# A minibinder against orotidine 5'-phosphate decarboxylase

The starting design is a 72-residue helical minibinder that lays helices 1 and 2 against orotidine 5'-phosphate decarboxylase, an enzyme of pyrimidine biosynthesis. Every structure and outcome here is computed, and none has been confirmed by experiment.

Target sequence: MITKLIEKIKQKKAPVCVGLDPMPSFIPEHIKIQSYDEFGAGLKGAAQAVLRFNKEIIDNIYDLIPAVKPQAAMYEQLGPEGMKVYAETIEYCHKKGLIVIGDVKRGDIGSTCEAYATGHIGEIEIGSMTYSGFDTDMITVNPYTGSDGIIPFLNACNKYDKGIFVLVKTSNPSSGEFQDIEAGGRALYEHVGKKVAEWGSLSMDGYYSNVGAVVGATFPEVIKKLRKLMPYTYFLVPGYGAQGAGAAELKYCFNDDGLGAIINSSRGIIAAYKSEKYKNKFSSREFAEASRLAVSDMIKDISSAAGRGD

Starting binder: MSEQEVISEFLKLHFKVRVYMPENKKGNPENLKEFKRLARKFIDLIQNGGSREEFLELLEELKEFYKKLKES

Structure prediction before any mutation:
Amino acid sequence: MITKLIEKIKQKKAPVCVGLDPMPSFIPEHIKIQSYDEFGAGLKGAAQAVLRFNKEIIDNIYDLIPAVKPQAAMYEQLGPEGMKVYAETIEYCHKKGLIVIGDVKRGDIGSTCEAYATGHIGEIEIGSMTYSGFDTDMITVNPYTGSDGIIPFLNACNKYDKGIFVLVKTSNPSSGEFQDIEAGGRALYEHVGKKVAEWGSLSMDGYYSNVGAVVGATFPEVIKKLRKLMPYTYFLVPGYGAQGAGAAELKYCFNDDGLGAIINSSRGIIAAYKSEKYKNKFSSREFAEASRLAVSDMIKDISSAAGRGD
Amino acid sequence: MSEQEVISEFLKLHFKVRVYMPENKKGNPENLKEFKRLARKFIDLIQNGGSREEFLELLEELKEFYKKLKES
Repeated sequence: MITKLIEKIKQKKAPVCVGLDPMPSFIPEHIKIQSYDEFGAGLKGAAQAVLRFNKEIIDNIYDLIPAVKPQAAMYEQLGPEGMKVYAETIEYCHKKGLIVIGDVKRGDIGSTCEAYATGHIGEIEIGSMTYSGFDTDMITVNPYTGSDGIIPFLNACNKYDKGIFVLVKTSNPSSGEFQDIEAGGRALYEHVGKKVAEWGSLSMDGYYSNVGAVVGATFPEVIKKLRKLMPYTYFLVPGYGAQGAGAAELKYCFNDDGLGAIINSSRGIIAAYKSEKYKNKFSSREFAEASRLAVSDMIKDISSAAGRGD
Repeated sequence: MSEQEVISEFLKLHFKVRVYMPENKKGNPENLKEFKRLARKFIDLIQNGGSREEFLELLEELKEFYKKLKES
């Protein structure tokens, strides 16, 4: 799986992922009105507004980027109608040739963990036929339950050519409350990173592993330490633009080969038309054009950090 | 060694072998095939609830593989 992601990154010349995390306030009024008129002003109409919003964004950016990351929570909050749209969004992204990272943060043990792996990155046999649930290429997972809560996902990775990103250090202000707790002279996030490197050896795909890590952009010294600890691990890096995190801080995410990381932006792309940087150039009807310019600007900013000078 | 300790030692050693092979030019197709076979066997034991004795046997296979890599 990770080799396919790397090939797309090279083809698009962009180590960039766009988070499809549509909050209700991100969706322009004309999209809401159109969807509510067609489907009603309830859960179905709200979910269809999300789908329409996502399709216009994807249509305007798919040629610039290798991957998207839909956040399941934004769809789950709309119930079954939202989860249909989550599935339809994945299908549409695949039609456009994108790698899809399901940001589901699943974590469990035993047969429950296997069921999550089957539903998101695997296949299920029913009678003589096989089916996929959500059919994402990769998902985010929580390491809290340890090795027997991760290994079932690795089995799916090897069997179906899929990948995972394990939470190691998150970008949020409160991440230090648990992740920075020291045990045996090391922070908890370092212990998790070491396990991710070990687990990753079970699912190698060329130089890199199908087992990646979530590493927040907001802690440059943490990034630098984790890059050394996890040399064969791909980083999914949230928090670009947060608290002044830019290209200079992100250079430590990459190995000497210019690979090893994909940088995520969500609000800064999909709600770019509302931001101070772009709001005077684009109307709310031009929200997807604003997203395209924001992606282009991000690619330019990140490319110098990856050592790719073009 | 407890079952948990055997599992932990396998993971540590398997990663150590992953570091060793590229740094020592031992990452040929035959060695990569054996490395992946040992990983698959470990995953299968975890999924199917393998015994402590089965994990110990697999750990010894990995130790022997690593020994052969160092001698070649």

On binder helix 1, L11 rests against the target's W199 and L202, while H14 touches target L202 and hydrogen-bonds to target S201. Binder F15 lies across the target's A197, E198, S201 and Y232. Binder R18 reaches into a loop region, meeting target M204 and Y232 and hydrogen-bonding to the backbone of target Y207.

On binder helix 2, A39 and F42 also meet target L202. Further along, binder I43, I46 and Q47 cover a patch formed by the target's E114, I151, P152 and N155.

## Helix 1, from target K195 to the loops

Binding-wise, the S8M mutant is predicted to be severely impaired. The original serine, early in helix 1, only grazes target K195, and with methionine the binder can no longer be placed reliably. A long side chain may not fit here, but without a trustworthy complex that remains a guess. The starting design stays.

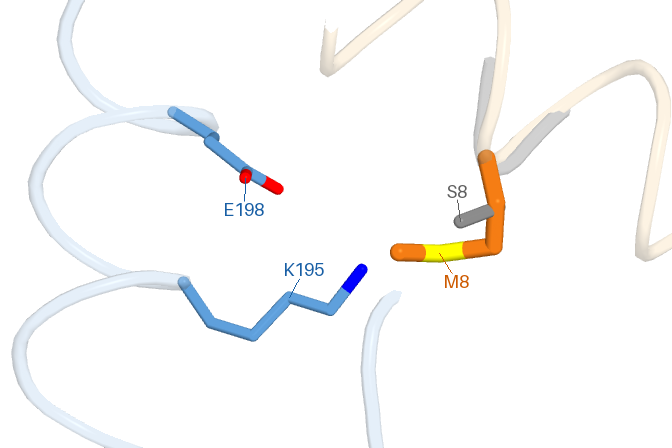
S8M, overlaid on the starting pose near target K195 and E198, with the old side chain gray, the new one orange and target residues blue. Here and below, any dashes link polar atoms that lie close in one sampled model; the text follows the consensus of the predictions, so the two can differ.

Predicted binding of the target deteriorates after R18F. Phenylalanine keeps arginine's contacts with target M204 and Y232 and adds S201, but its side chain cannot hydrogen-bond to the target's Y207 backbone. Binder F15 also loses touch with target Y232. Either loss could matter, and the mutation is dropped.

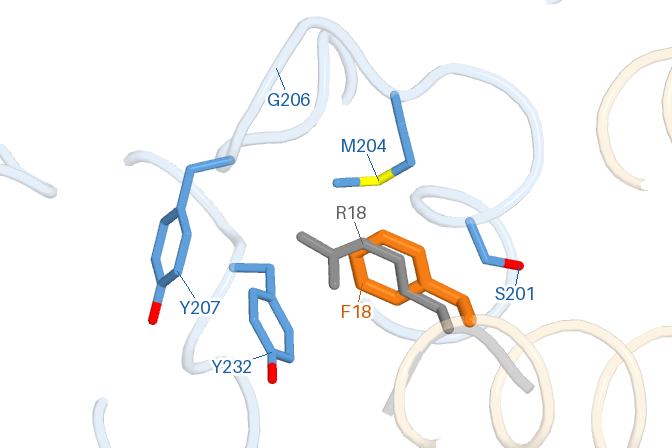
R18F among target S201, M204, G206, Y207 and Y232.

The R18Y mutant's modelled grip is looser than that of the starting design. Tyrosine preserves the contacts with target M204 and Y232 and, having a hydroxyl, the hydrogen bond to the Y207 backbone. Losing that bond therefore cannot explain both aromatic mutants. What they share is the loss of arginine's charge and flexibility, and the separation of binder F15 from target Y232, which suggests that a rigid ring here disturbs its neighbor in this design. Arginine stays.

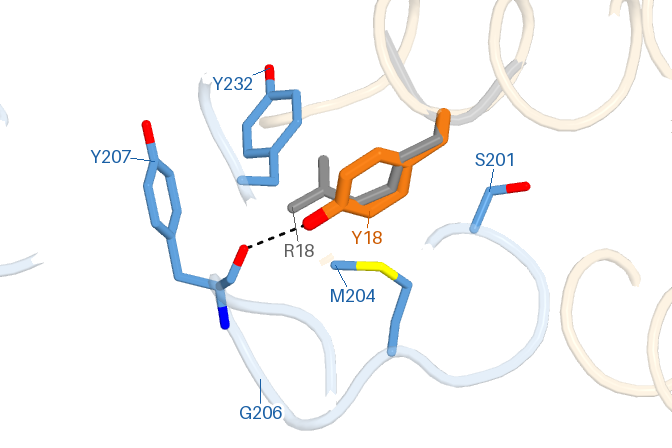
R18Y beside target M204, Y207 and Y232.

## Helix 2 and the target's S147 to N158 stretch

Computed affinity following I46F turns out much higher. Isoleucine touches only target I151, whereas phenylalanine extends across S147 and D148 as well. Binder I43 also gains a contact with target L202, and binder Q47 with target I151. The broad ring probably covers surface that isoleucine leaves exposed, helping the helix settle against the target. This mutant becomes the best design so far.

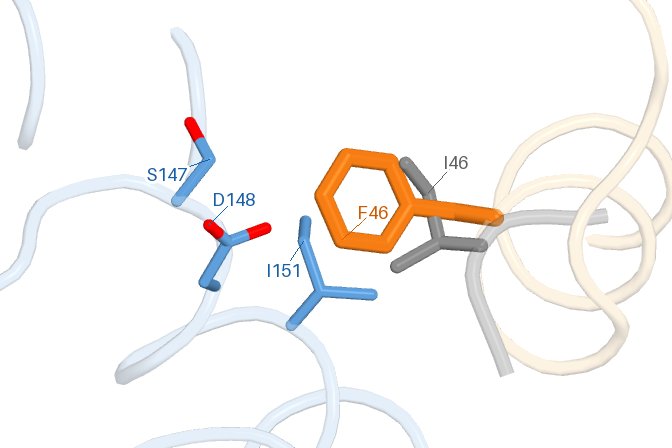
I46F with target S147, D148 and I151.

Adding R40Q improves predicted binding. Arginine has no consistent partner on the target, but glutamine hydrogen-bonds to target N155 and N158. Amides can both donate and accept hydrogen bonds, so glutamine is a natural match for asparagines, and its shorter reach may suit the gap. Binder Q47 shifts too, gaining a hydrogen bond to target N155 while leaving I151 and P152. The best design so far now carries I46F+R40Q.

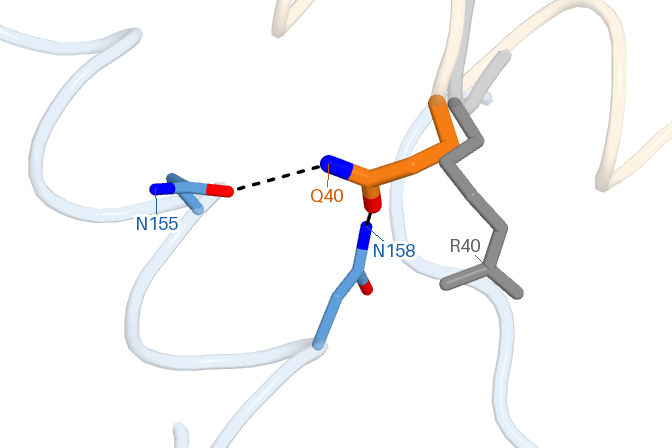
R40Q with target N155 and N158.

## Helix 3 and the middle of helix 1

After K67E, predicted binding remains comparable. The position lies on helix 3, where neither lysine nor glutamate makes lasting contact with the target. That distance presumably explains why even a charge reversal passes unnoticed. The mutation is not carried forward.

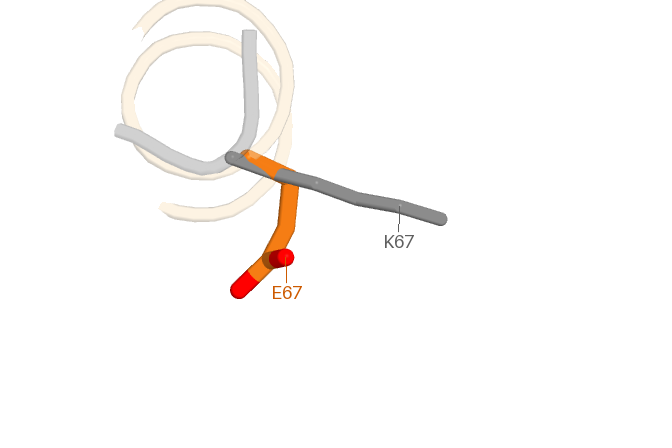
K67E, with no target residue close enough to be drawn.

The F15Y mutant's expected grip is about as tight as that of the best design so far. Tyrosine lies against the same target residues as phenylalanine, A197, E198, S201 and Y232, and its hydroxyl finds no hydrogen-bond partner there. Binder R18 picks up target S201 and binder I43 picks up target L154, with no evident benefit. Phenylalanine stays.

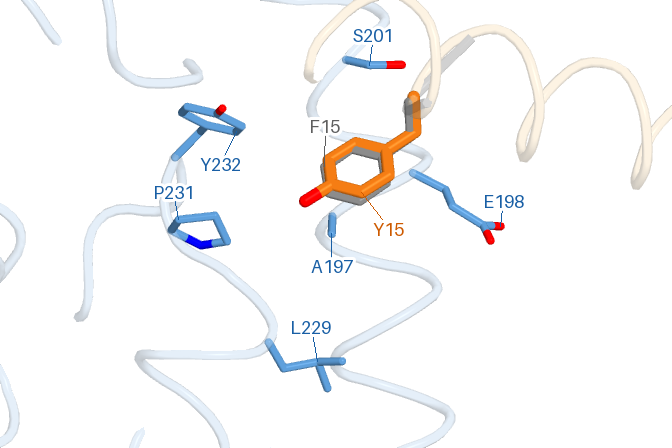
F15Y with target A197, E198, S201 and Y232.

Predicted affinity following F15L is also essentially unchanged. Leucine keeps target A197, E198 and S201 but falls short of Y232, while binder L11 gains target E198 and binder I43 gains target L154. The position seems to need a sizable, largely nonpolar side chain more than a ring specifically. This result also cautions against blaming the position 18 outcomes solely on the lost contact between binder F15 and target Y232. The mutation is set aside.

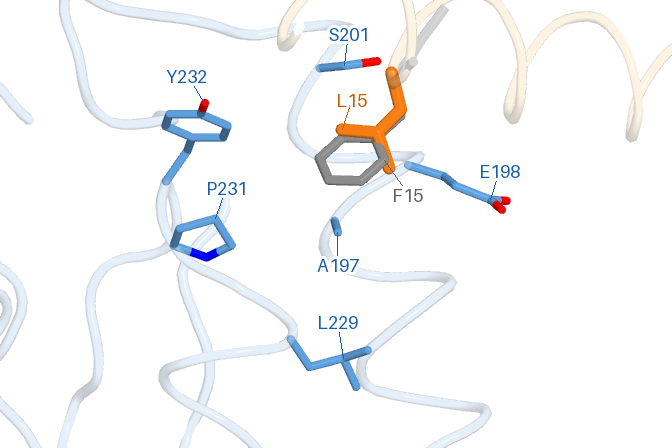
F15L near target A197, E198, S201 and Y232.

## Around target L202

Binding-wise, the A39L mutant is expected to be far weaker. Alanine on helix 2 sits directly against target L202, and with leucine no dependable bound arrangement emerges. The likely reason is crowding: target L202 is already surrounded by binder L11, H14, F42 and I43, so even a chemically compatible side chain may be too big. Alanine stays.

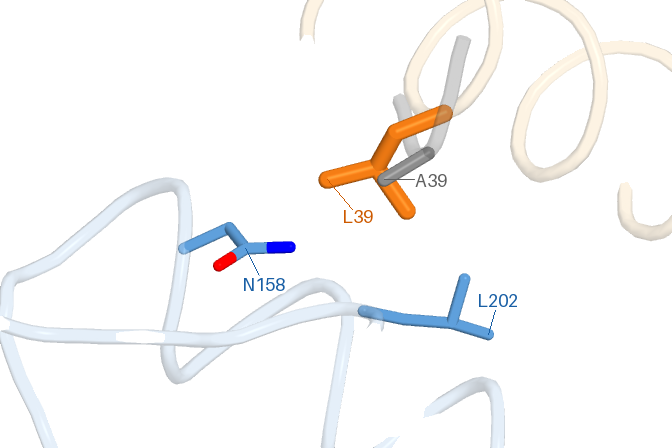
A39L near target N158 and L202.

Modelled binding after H14S remains about the same. Serine retains histidine's hydrogen bond to target S201 but gives up the ring's close packing with S201 and L202. Binder F15 also loses target S201, while binder L11, R18 and P22 gain target E198, S201 and Y232, respectively. The ring appears dispensable, perhaps because the hydrogen bond survives and neighbors compensate. The best design so far keeps histidine.

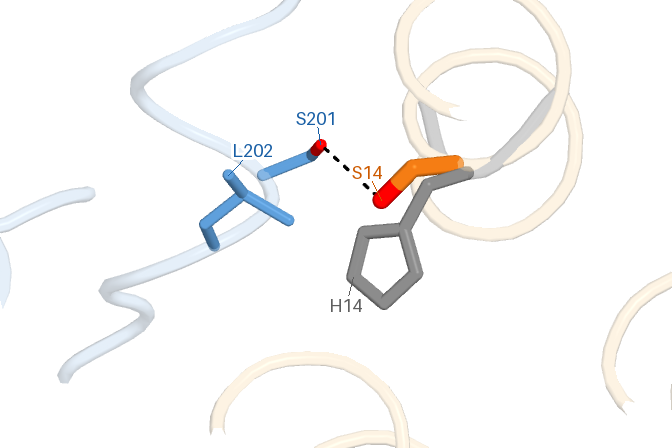
H14S with target S201 and L202.

## The two ends of the interface

The Q47Y mutant's predicted grip is looser than before. Glutamine, late in helix 2, touches and hydrogen-bonds to target N155. Tyrosine spreads over target E114, P152 and N155 and moves the hydrogen bond to E114. The contacts alone do not explain the decline, but they show that touching more surface is no guarantee of a better prediction. Glutamine stays.

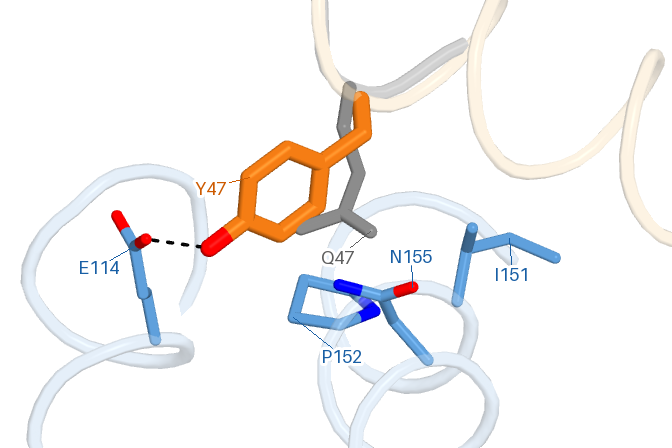
Q47Y among target E114, I151, P152 and N155.

Computed affinity following R18Y+P22V turns out higher. Like arginine, Y18 contacts target M204 and Y232 and hydrogen-bonds to the Y207 backbone, but it also bonds to the backbone of target G206. Further along helix 1, proline only brushes target Y232, whereas valine nestles against both Y207 and Y232. Binder F15 keeps its contact with target Y232 this time.

Valine offers a branched nonpolar surface to those rings and restores the backbone NH that proline lacks, which may let the helix accommodate Y18. However, P22V is never tested alone, and the earlier R18Y mutant lacked I46F and R40Q, so the gain can only be assigned to the pair. Both mutations join the best design so far.

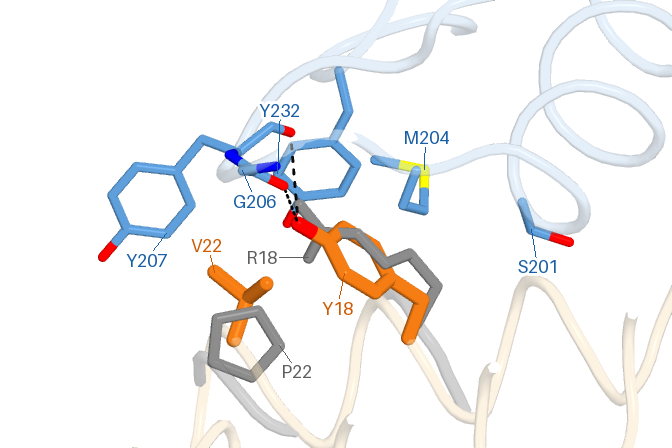
R18Y+P22V with target M204, G206, Y207 and Y232.

## Helix 2, from target L202 to E114

Binding-wise, the F42R mutant is predicted to be greatly impaired. Phenylalanine gives target L202 a hydrophobic partner, and with arginine the binder has no convincing position on the target. Burying a charge beside leucine is costly and is a plausible cause, though a disturbed binder fold could contribute. Phenylalanine stays.

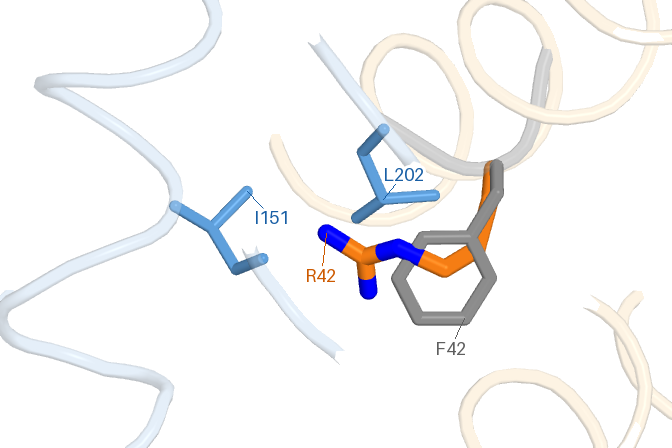
F42R, overlaid on the earlier design's pose near target I151 and L202.

Predicted binding deteriorates sharply after A39M+Q47V. Methionine still touches target L202, as alanine does. In the best design so far, Q47 now hydrogen-bonds to target E114 and rests against P152, whereas valine only skims both. Binder F42 gains target I151, but binder Q40 loses its hydrogen bond to target N158 and binder F15 loses target Y232.

Changes on both helices suggest a shift in how the binder sits. Extra bulk at position 39 would echo A39L, and valine's side chain cannot hydrogen-bond, but the two effects cannot be separated. Neither mutation is kept.

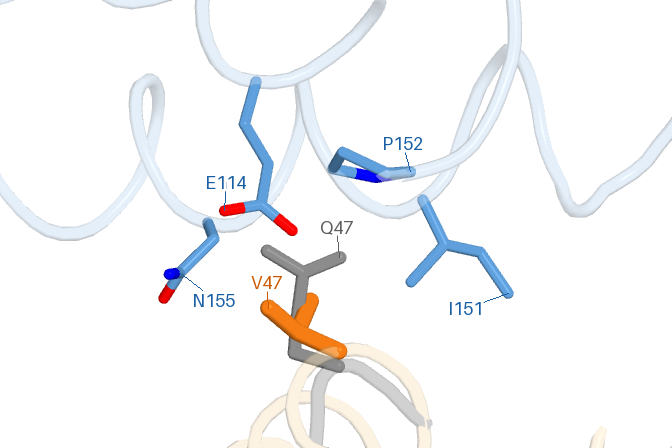
Q47V from the A39M+Q47V mutant, near target E114, I151, P152 and N155.

## The complete interface

The best design overall carries R18Y+P22V+R40Q+I46F. It is predicted to bind much better than the starting design, and its interface is modelled with confidence.

Final binder: MSEQEVISEFLKLHFKVYVYMVENKKGNPENLKEFKRLAQKFIDLFQNGGSREEFLELLEELKEFYKKLKES

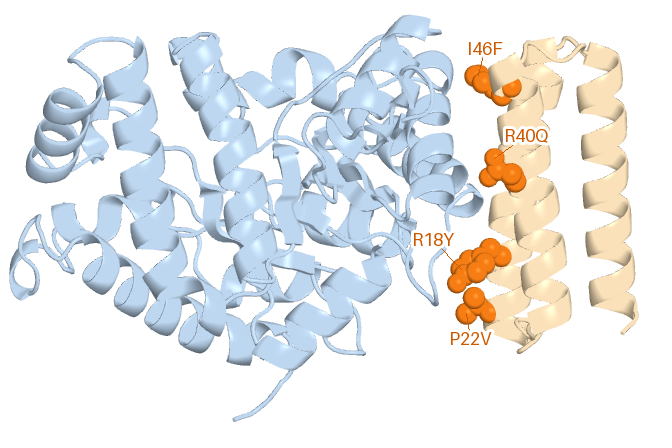
The whole final complex, with the target pale blue, the binder pale orange and side chains that differ from the start as orange spheres.

The predictions favor a snug nonpolar collar around target L202, with a small alanine at binder position 39 and hydrophobic F42, joined by L11 and I43, which were never varied. They also favor a broad aromatic at binder position 46, covering target S147, D148 and I151. Beside it, glutamines suit binder position 40, facing target N155 and N158, and position 47, within reach of target E114 or N155.

At the target's loops, the predictions favor binder Y18 and V22 together, bonding to the G206 and Y207 backbone and covering the Y207 and Y232 rings. Binder position 15 accepts phenylalanine, tyrosine or leucine, and position 14 accepts histidine or serine, both of which hydrogen-bond to target S201.

The changes to avoid, according to these predictions, are methionine at binder position 8, extra bulk at 39, arginine at 42, tyrosine at 47, and an aromatic at 18 placed alone into the starting design.